# Antibody mutations at an interface with the ribonuclease P protein

Target, the protein component of Streptomyces bikiniensis ribonuclease P: MLPTENRLRRREDFATAVRRGRRAGRPLLVVHLRSGATDPHAPGESAPPTRAGFVVSKAVGGAVVRNQVKRRLRHLVCDRLSALPPGSLVVVRALPGAGDADHAQLARDLDAALQRLLGGGTR

Starting antibody Fv: VH: EVQLVQSGAEVKKPGESLKISCKGSGYKFKFYWTGWVRQMPGKGLEWMGIIIASFGITRYSPSFQGQVTISADKSITTAYLQWSSLKASDTAMYYCARDVGYFGYGADYWGQGTLVTVSS VL: DIVMTQTPLSSPVTLGQPASISCRSSQSLLTSNGDNLLSWLQQRPGQPPRLLIYKASNRASGVPDRFSGSGAGTDFTLKISRVEAEDVGVYYCMQSYQGPFTFGGGTKVEIK

In silico complex, binder last:
Amino acid sequence: MLPTENRLRRREDFATAVRRGRRAGRPLLVVHLRSGATDPHAPGESAPPTRAGFVVSKAVGGAVVRNQVKRRLRHLVCDRLSALPPGSLVVVRALPGAGDADHAQLARDLDAALQRLLGGGTR
Amino acid sequence: EVQLVQSGAEVKKPGESLKISCKGSGYKFKFYWTGWVRQMPGKGLEWMGIIIASFGITRYSPSFQGQVTISADKSITTAYLQWSSLKASDTAMYYCARDVGYFGYGADYWGQGTLVTVSS
Amino acid sequence: DIVMTQTPLSSPVTLGQPASISCRSSQSLLTSNGDNLLSWLQQRPGQPPRLLIYKASNRASGVPDRFSGSGAGTDFTLKISRVEAEDVGVYYCMQSYQGPFTFGGGTKVEIK
């Protein structure tokens, strides 16, 4: 679904997206987007692919609910990778209401966040 | 299979309006940037602008800002290029293309072109 | 705007011989990610453009290996190692580093 090469794994990369990226908050989720990020671990090499990470805290629900929300968000982001700037770092943080949301509600919030973040870009 | 299919050739007079279309299929159209490119007779290619339907974001080349309208209807996976008042100088071939440089691919799929002829 | 300059304007080539097309940009196309945002397009007579090369050196799907791209920064080259009859057409470089995206003036490849 979300290919391994598009998965954000490093704690430092999560921090980079959150601290140095742009942010858009919606009722069910928050999106952090760092456009065109250089990989700090491989300076001077070809840019890594766009990578997405997900933060789903215990406030969202039990383990089953959190895993379901994370899977849904991965699916939604995977479809939207084509819209993101090359080499982006994307972090999607689920808010507590996400545990009760259906696919369409999460999609609407994700798209509204991305509209705001991409609308401010240079492309 | 990814395809972009454009509306047919048009013959118009100066001052008339026109809206031409580009229908994408075989991919999730609304999540891709679609661009419009002009090629005047015997000339090279000119980028006019791009749109991404799902987010309603449109960007124009400064040369075309205010001269045309780019729009899309994600429910029928179609992008549009529109003039409110055509000029003879709008005579050209118009192409749509997917992903006009956004991922560094430089428009990986192209429509067949729509010839627009504007003459008295 | 980034100006893209192609040379030569016309490249008549003997069938089976190499062709080389140059593209120069008015500023660097190298991103902080290490990518050169330069593409090469082929337009055969009466056809729409077709992507050949992206990010300066990567062949698009279905493009024969006789096509190769090289260069970085402001200087880029498209090479056709052995020109075939089907390679006749106009070749354009395109930058996608910064909007408005711009094309070179084109190079016509033809068999002499």

Heavy- and light-chain residues carry the prefixes H: and L:, and target residues carry none. Numbering is sequential along each chain and follows no antibody scheme. All structures and outcomes here were computed, and none was measured experimentally.

The site spanned two helical stretches of the target, D79 to A83 and D111 to G120, and nearby loops. Initially, CDR-H1 lay along the first stretch, where H:K28 formed a salt bridge with D79. CDR-H2 reached across to the second, and CDR-L1 met the loop around G36. Each candidate was made from, and compared with, the working design, meaning the best sequence up to that point.

## CDR-H3, CDR-H2 and the light-chain loops

With H:F103->E, predicted binding weakened sharply. The CDR-H3 phenylalanine had made no consistent target contact, yet the mutant could not be placed reliably on the target. Lost contacts did not explain this, although a charge in place of an aromatic ring may have disturbed the loop.

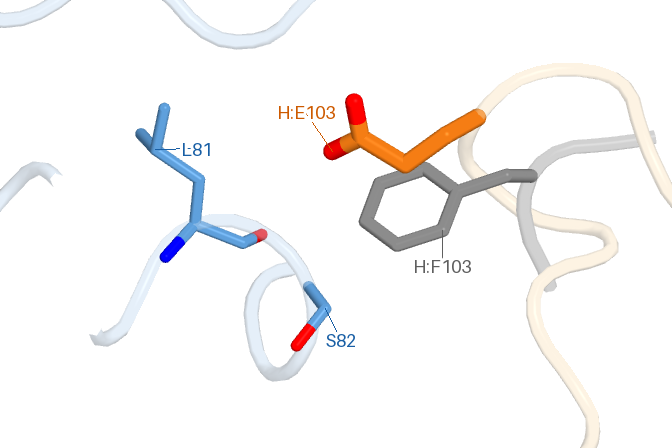
H:F103->E with target L81 and S82, the earlier binder overlaid on the new pose; in close-ups the old side chain is gray, the new one orange and target residues blue. The close-ups each come from a single predicted structure, whose polar contacts are dashed; the text follows the consensus of the predictions, so the two can differ.

H:F55->A and L:N33->S were examined together, and the prediction was greatly reduced binding. H:F55 had rested against A83, D111, L114, Q115 and L118, while L:N33 had hydrogen-bonded to the backbones of G36 and P86. No dependable binding geometry remained. Shortening either side chain could have removed important support, but their effects were not separated.

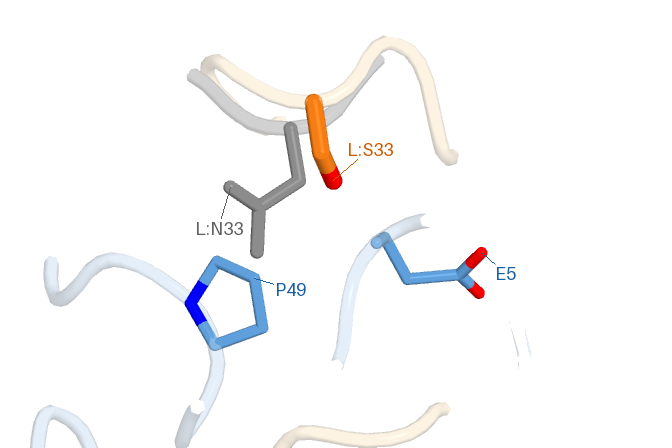
L:N33->S with target E5 and P49, the earlier binder overlaid on the new pose.

The L:G99->E variant was predicted to lose affinity. The glycine had no regular target contact, and the glutamate only grazed G121. The antibody shifted, losing hydrogen bonds from H:W33 to the A83 backbone and from H:R59 to the L118 and G121 backbones. New contacts around G120 and G121 apparently did not compensate.

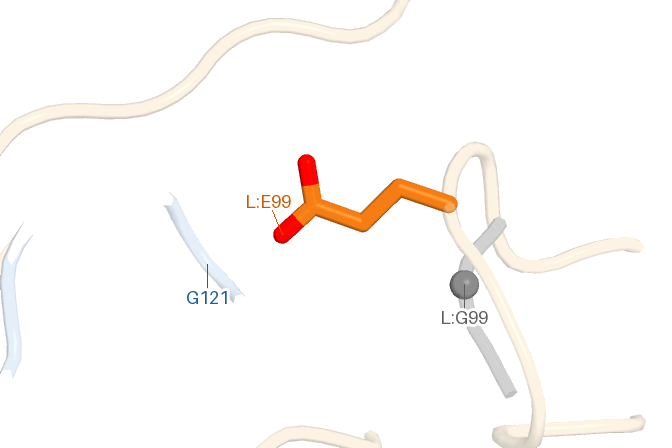
L:G99->E with target G121.

With H:G56->S, predicted binding improved, and this candidate became the working design. The serine brushed Q115, whereas the glycine had lacked a consistent partner. Elsewhere, H:F103 gained packing against P85, and H:R59 lost contacts with G121 and T122. Serine may have steadied the CDR-H2 turn, since its own contact seemed too slight to explain the gain.

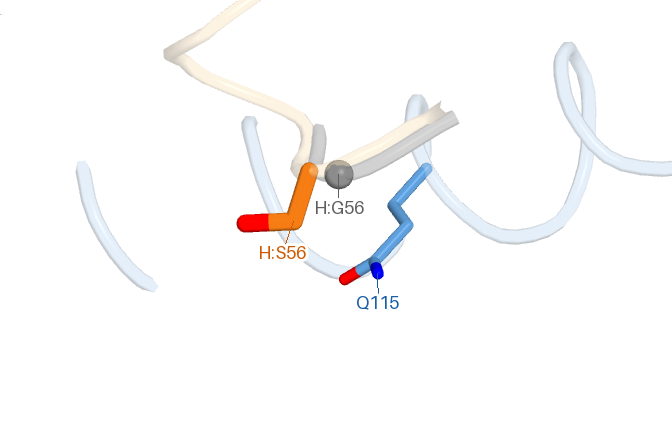
H:G56->S with target Q115.

## Heavy-chain aromatics at the target surface

For H:W33->L with H:F55->K, the prediction was much weaker binding. H:W33 had donated a hydrogen bond to the A83 backbone, which a leucine side chain cannot do. Lysine put a charge where H:F55 had covered the nonpolar L114 and L118. Either change could have accounted for the uncertain placement of the mutant.

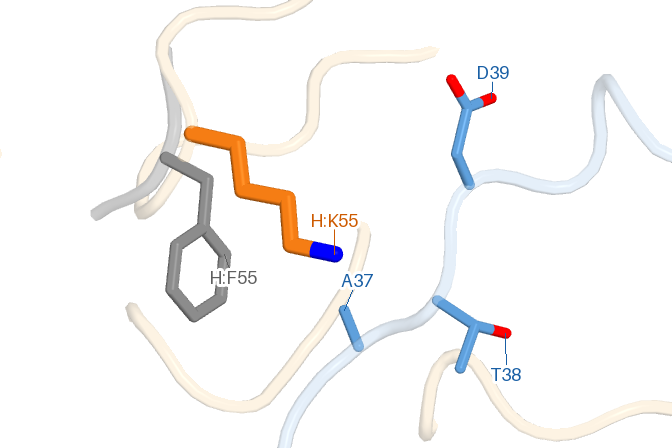
H:F55->K with target A37, T38 and D39, the earlier binder overlaid on the new pose.

The variant carrying H:R59->Y and H:Y102->T was expected to lose much of its affinity. In the working design, H:R59 hydrogen-bonded to the L118 backbone and H:Y102 lay against R123; the mutant had no reliable orientation. Arginine suits the exposed carbonyls at a helix end, and threonine offers less packing surface than tyrosine, so both mutations were plausible causes.

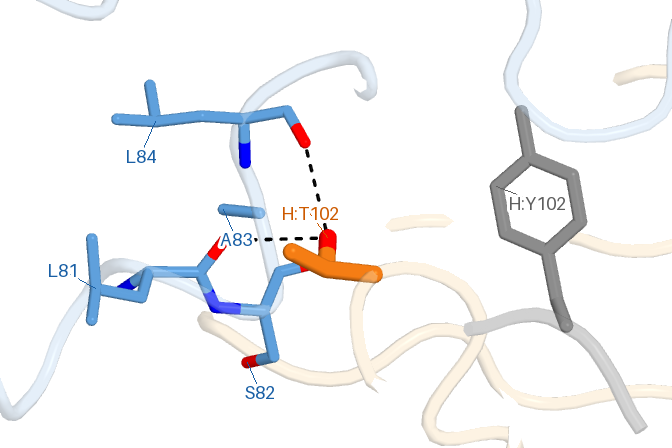
H:Y102->T with target L81, S82, A83 and L84, the earlier binder overlaid on the new pose.

With H:F31->Y and L:L37->Q, modelled binding weakened. The tyrosine kept the contacts with D79, R80 and S82 and added a hydrogen bond to R80, while the glutamine gained packing against P86. However, the antibody moved. Despite a new salt bridge between H:D99 and R123, packing was lost between H:F55 and A83, H:F103 and P85, and L:N33 and A37. Added polar contacts thus did not guarantee a better prediction.

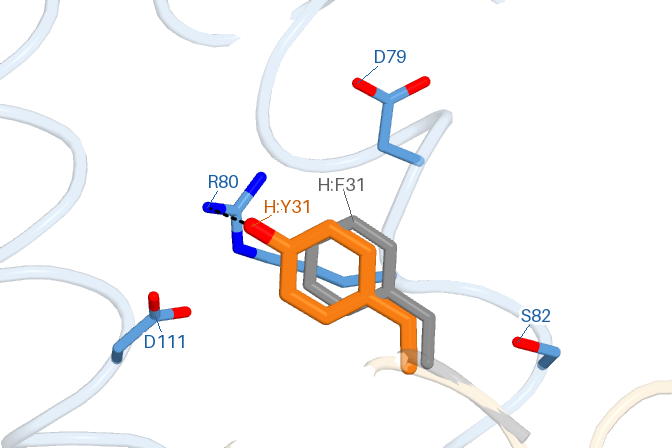
H:F31->Y with target D79, R80, S82 and D111.

## Positions flanking the contact residues

H:S54->A and L:Q98->E were tested as a pair, and the prediction was slightly enhanced binding. Neither position engaged the target consistently before or after mutation. The binding geometry shifted, but the contacts offered no explanation for the small gain. Both mutations entered the working design.

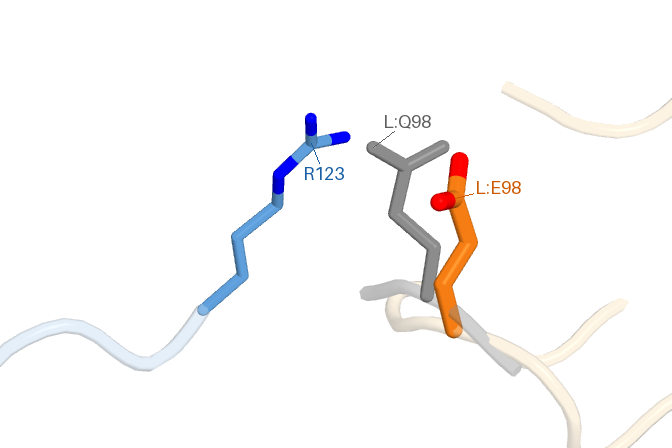
L:Q98->E with target R123.

The variant with H:T58->I and H:D99->I was predicted to gain affinity, and both mutations were carried forward. Neither original residue had a lasting target contact, and of the replacements only H:I99 touched the target, lightly, at S82. Nearby, H:G101 gained a backbone-to-backbone hydrogen bond with S82. L:L37 also packed against P86, while H:R59 lost its bond to L118. Removing a charge at the base of CDR-H3 may have helped that loop settle, although neither mutation was tested alone.

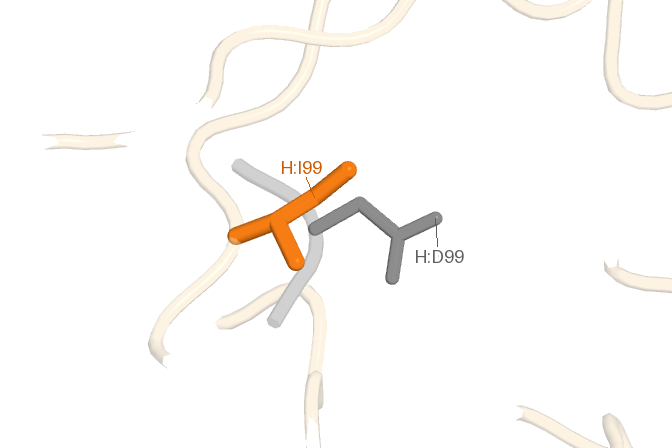
H:D99->I, with no target residue near enough to be drawn.

## CDR-H1 and the light-chain side of the interface

With H:W33->N and L:Y97->D, predicted binding fell steeply. H:W33 had hydrogen-bonded to the A83 backbone, and the backbone of L:Y97 had bonded to R123. The mutant complex could not be modelled with confidence. Asparagine can donate a hydrogen bond, but it may have lacked the reach and bulk of tryptophan.

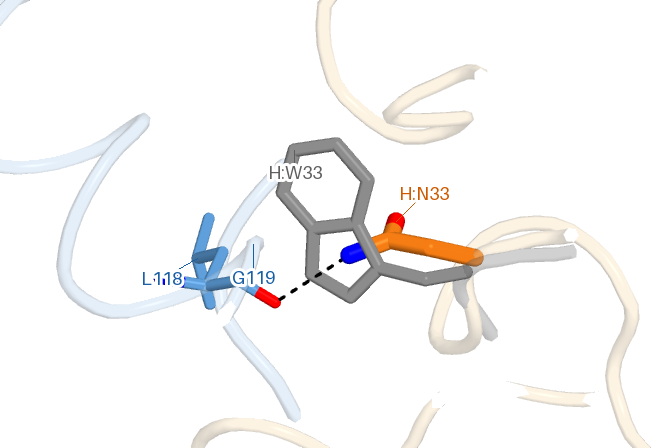
H:W33->N with target L118 and G119, the earlier binder overlaid on the new pose.

For L:L30->V, the prediction was reduced binding. Neither side chain made regular contact with the target, so the effect was probably indirect. CDR-H2 gained packing against R80, A83 and Q115, but H:V100 and H:G101 lost their contacts with S82, and H:R59 lost a hydrogen bond to G119. The leucine may have helped position neighbouring loops.

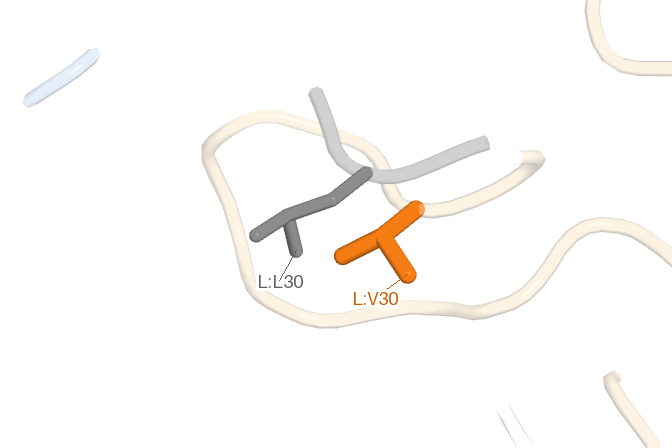
L:L30->V, with no target residue near enough to be drawn.

The variant combining L:G34->Y and L:Y97->D was expected to keep roughly the affinity of the working design, and it was not adopted. The glycine had skimmed H41 and A47, whereas the new tyrosine packed against P40 and H41. L:D97 lacked the bond to R123, but the H:Y60 backbone gained one. Tolerance of L:Y97->D here suggested that H:W33->N had driven the earlier loss, though compensation by L:Y34 remained possible.

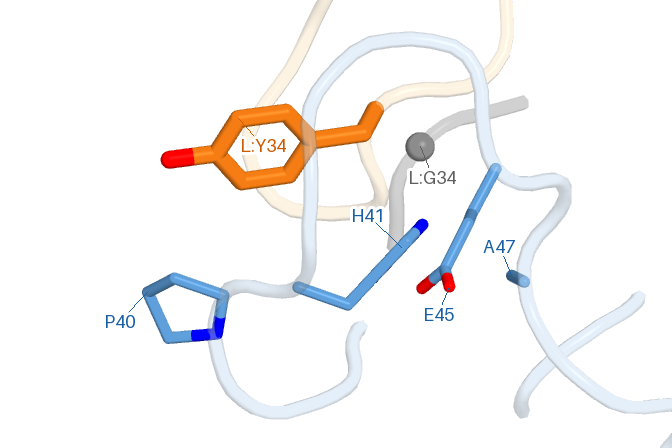
L:G34->Y with target P40, H41, E45 and A47.

With L:D35->N and L:Y97->L, predicted binding held about steady, and the working design was unchanged. Like the aspartate, L:N35 made only marginal contact with A47, P86 and G87, suggesting that the charge mattered little. L:L97 lost the bond to R123, perhaps offset by new heavy-chain contacts, including a hydrogen bond from the H:I58 backbone to T122.

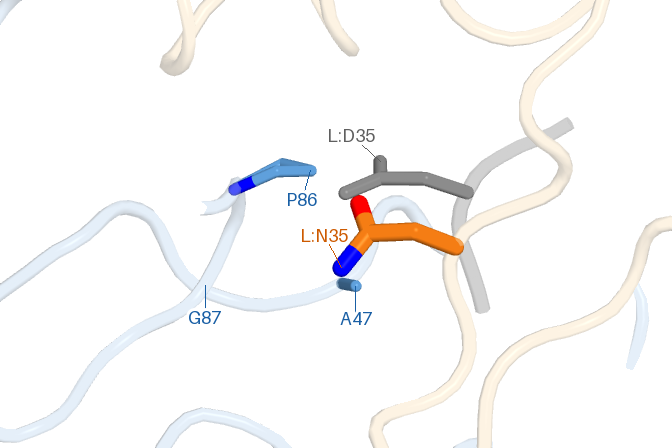
L:D35->N with target A47, P86 and G87.

H:G104->L and L:N33->I were assessed together, and the prediction was far weaker binding. The leucine packed against P86, which the glycine had only grazed. L:N33 had contacted G36 and G87 and hydrogen-bonded to the P48 backbone; isoleucine instead lay against G36, A37, D39, H41 and A47, with a backbone bond to D39. Meanwhile, H:W33 and H:R59 lost their bonds to A83 and G119. The added nonpolar bulk may have displaced the heavy chain, but neither mutation was isolated.

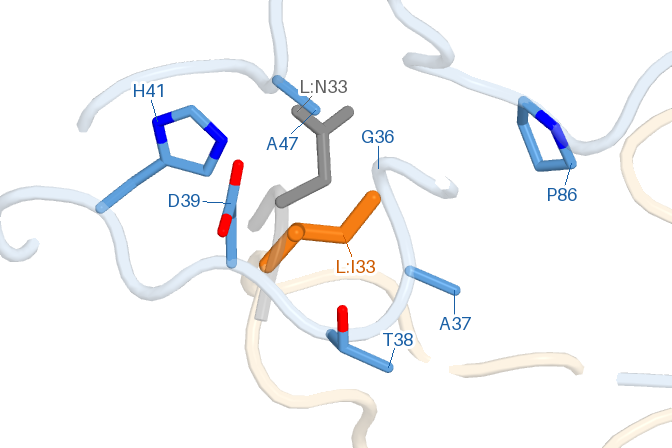
L:N33->I with target G36 to D39, H41, A47 and P86.

## The whole interface

The best design overall carried H:S54->A, H:G56->S, H:T58->I, H:D99->I and L:Q98->E. It was predicted to bind far better than the starting antibody, and its interface was modelled with confidence.

Final sequence: VH: EVQLVQSGAEVKKPGESLKISCKGSGYKFKFYWTGWVRQMPGKGLEWMGIIIAAFSIIRYSPSFQGQVTISADKSITTAYLQWSSLKASDTAMYYCARIVGYFGYGADYWGQGTLVTVSS VL: DIVMTQTPLSSPVTLGQPASISCRSSQSLLTSNGDNLLSWLQQRPGQPPRLLIYKASNRASGVPDRFSGSGAGTDFTLKISRVEAEDVGVYYCMQSYEGPFTFGGGTKVEIK

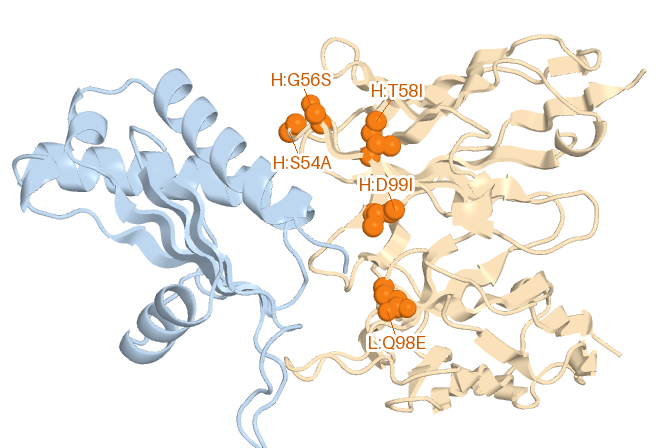
The final complex, with the target pale blue, the binder pale orange and side chains that differ from the start as orange spheres.

The predictions favored a heavy chain that covered both helical stretches. This meant a large nonpolar ring at H:F55 against L114 and L118, aliphatic support from H:I52 and H:I57, a bulky hydrogen-bond donor at H:W33 for the A83 backbone, and a long donor at H:R59 for the G119 and G121 backbones. A positive charge at H:K28 and aromatics at H:F31, H:Y32 and H:Y102 covered D79 to S82, while the H:G101 backbone paired with S82. H:Y105 and L:L37 packed against P86, and a small amide at L:N33 met the neighbouring loops. These preferences were inferred largely from contacts and paired mutations.

Predicted gains came from changes beside the main contact residues, while L:G34, L:D35 and L:Y97 appeared tolerant of the replacements tried. The predictions disfavored every candidate that replaced H:W33, H:F55 or L:N33, as well as the paired changes at H:R59 and H:Y102 and at H:F31 and L:L37. They also argued against glutamate at H:F103 or L:G99, against shortening L:L30, and against adding peripheral contacts at the expense of the heavy chain's hydrogen bonds to S82 and A83.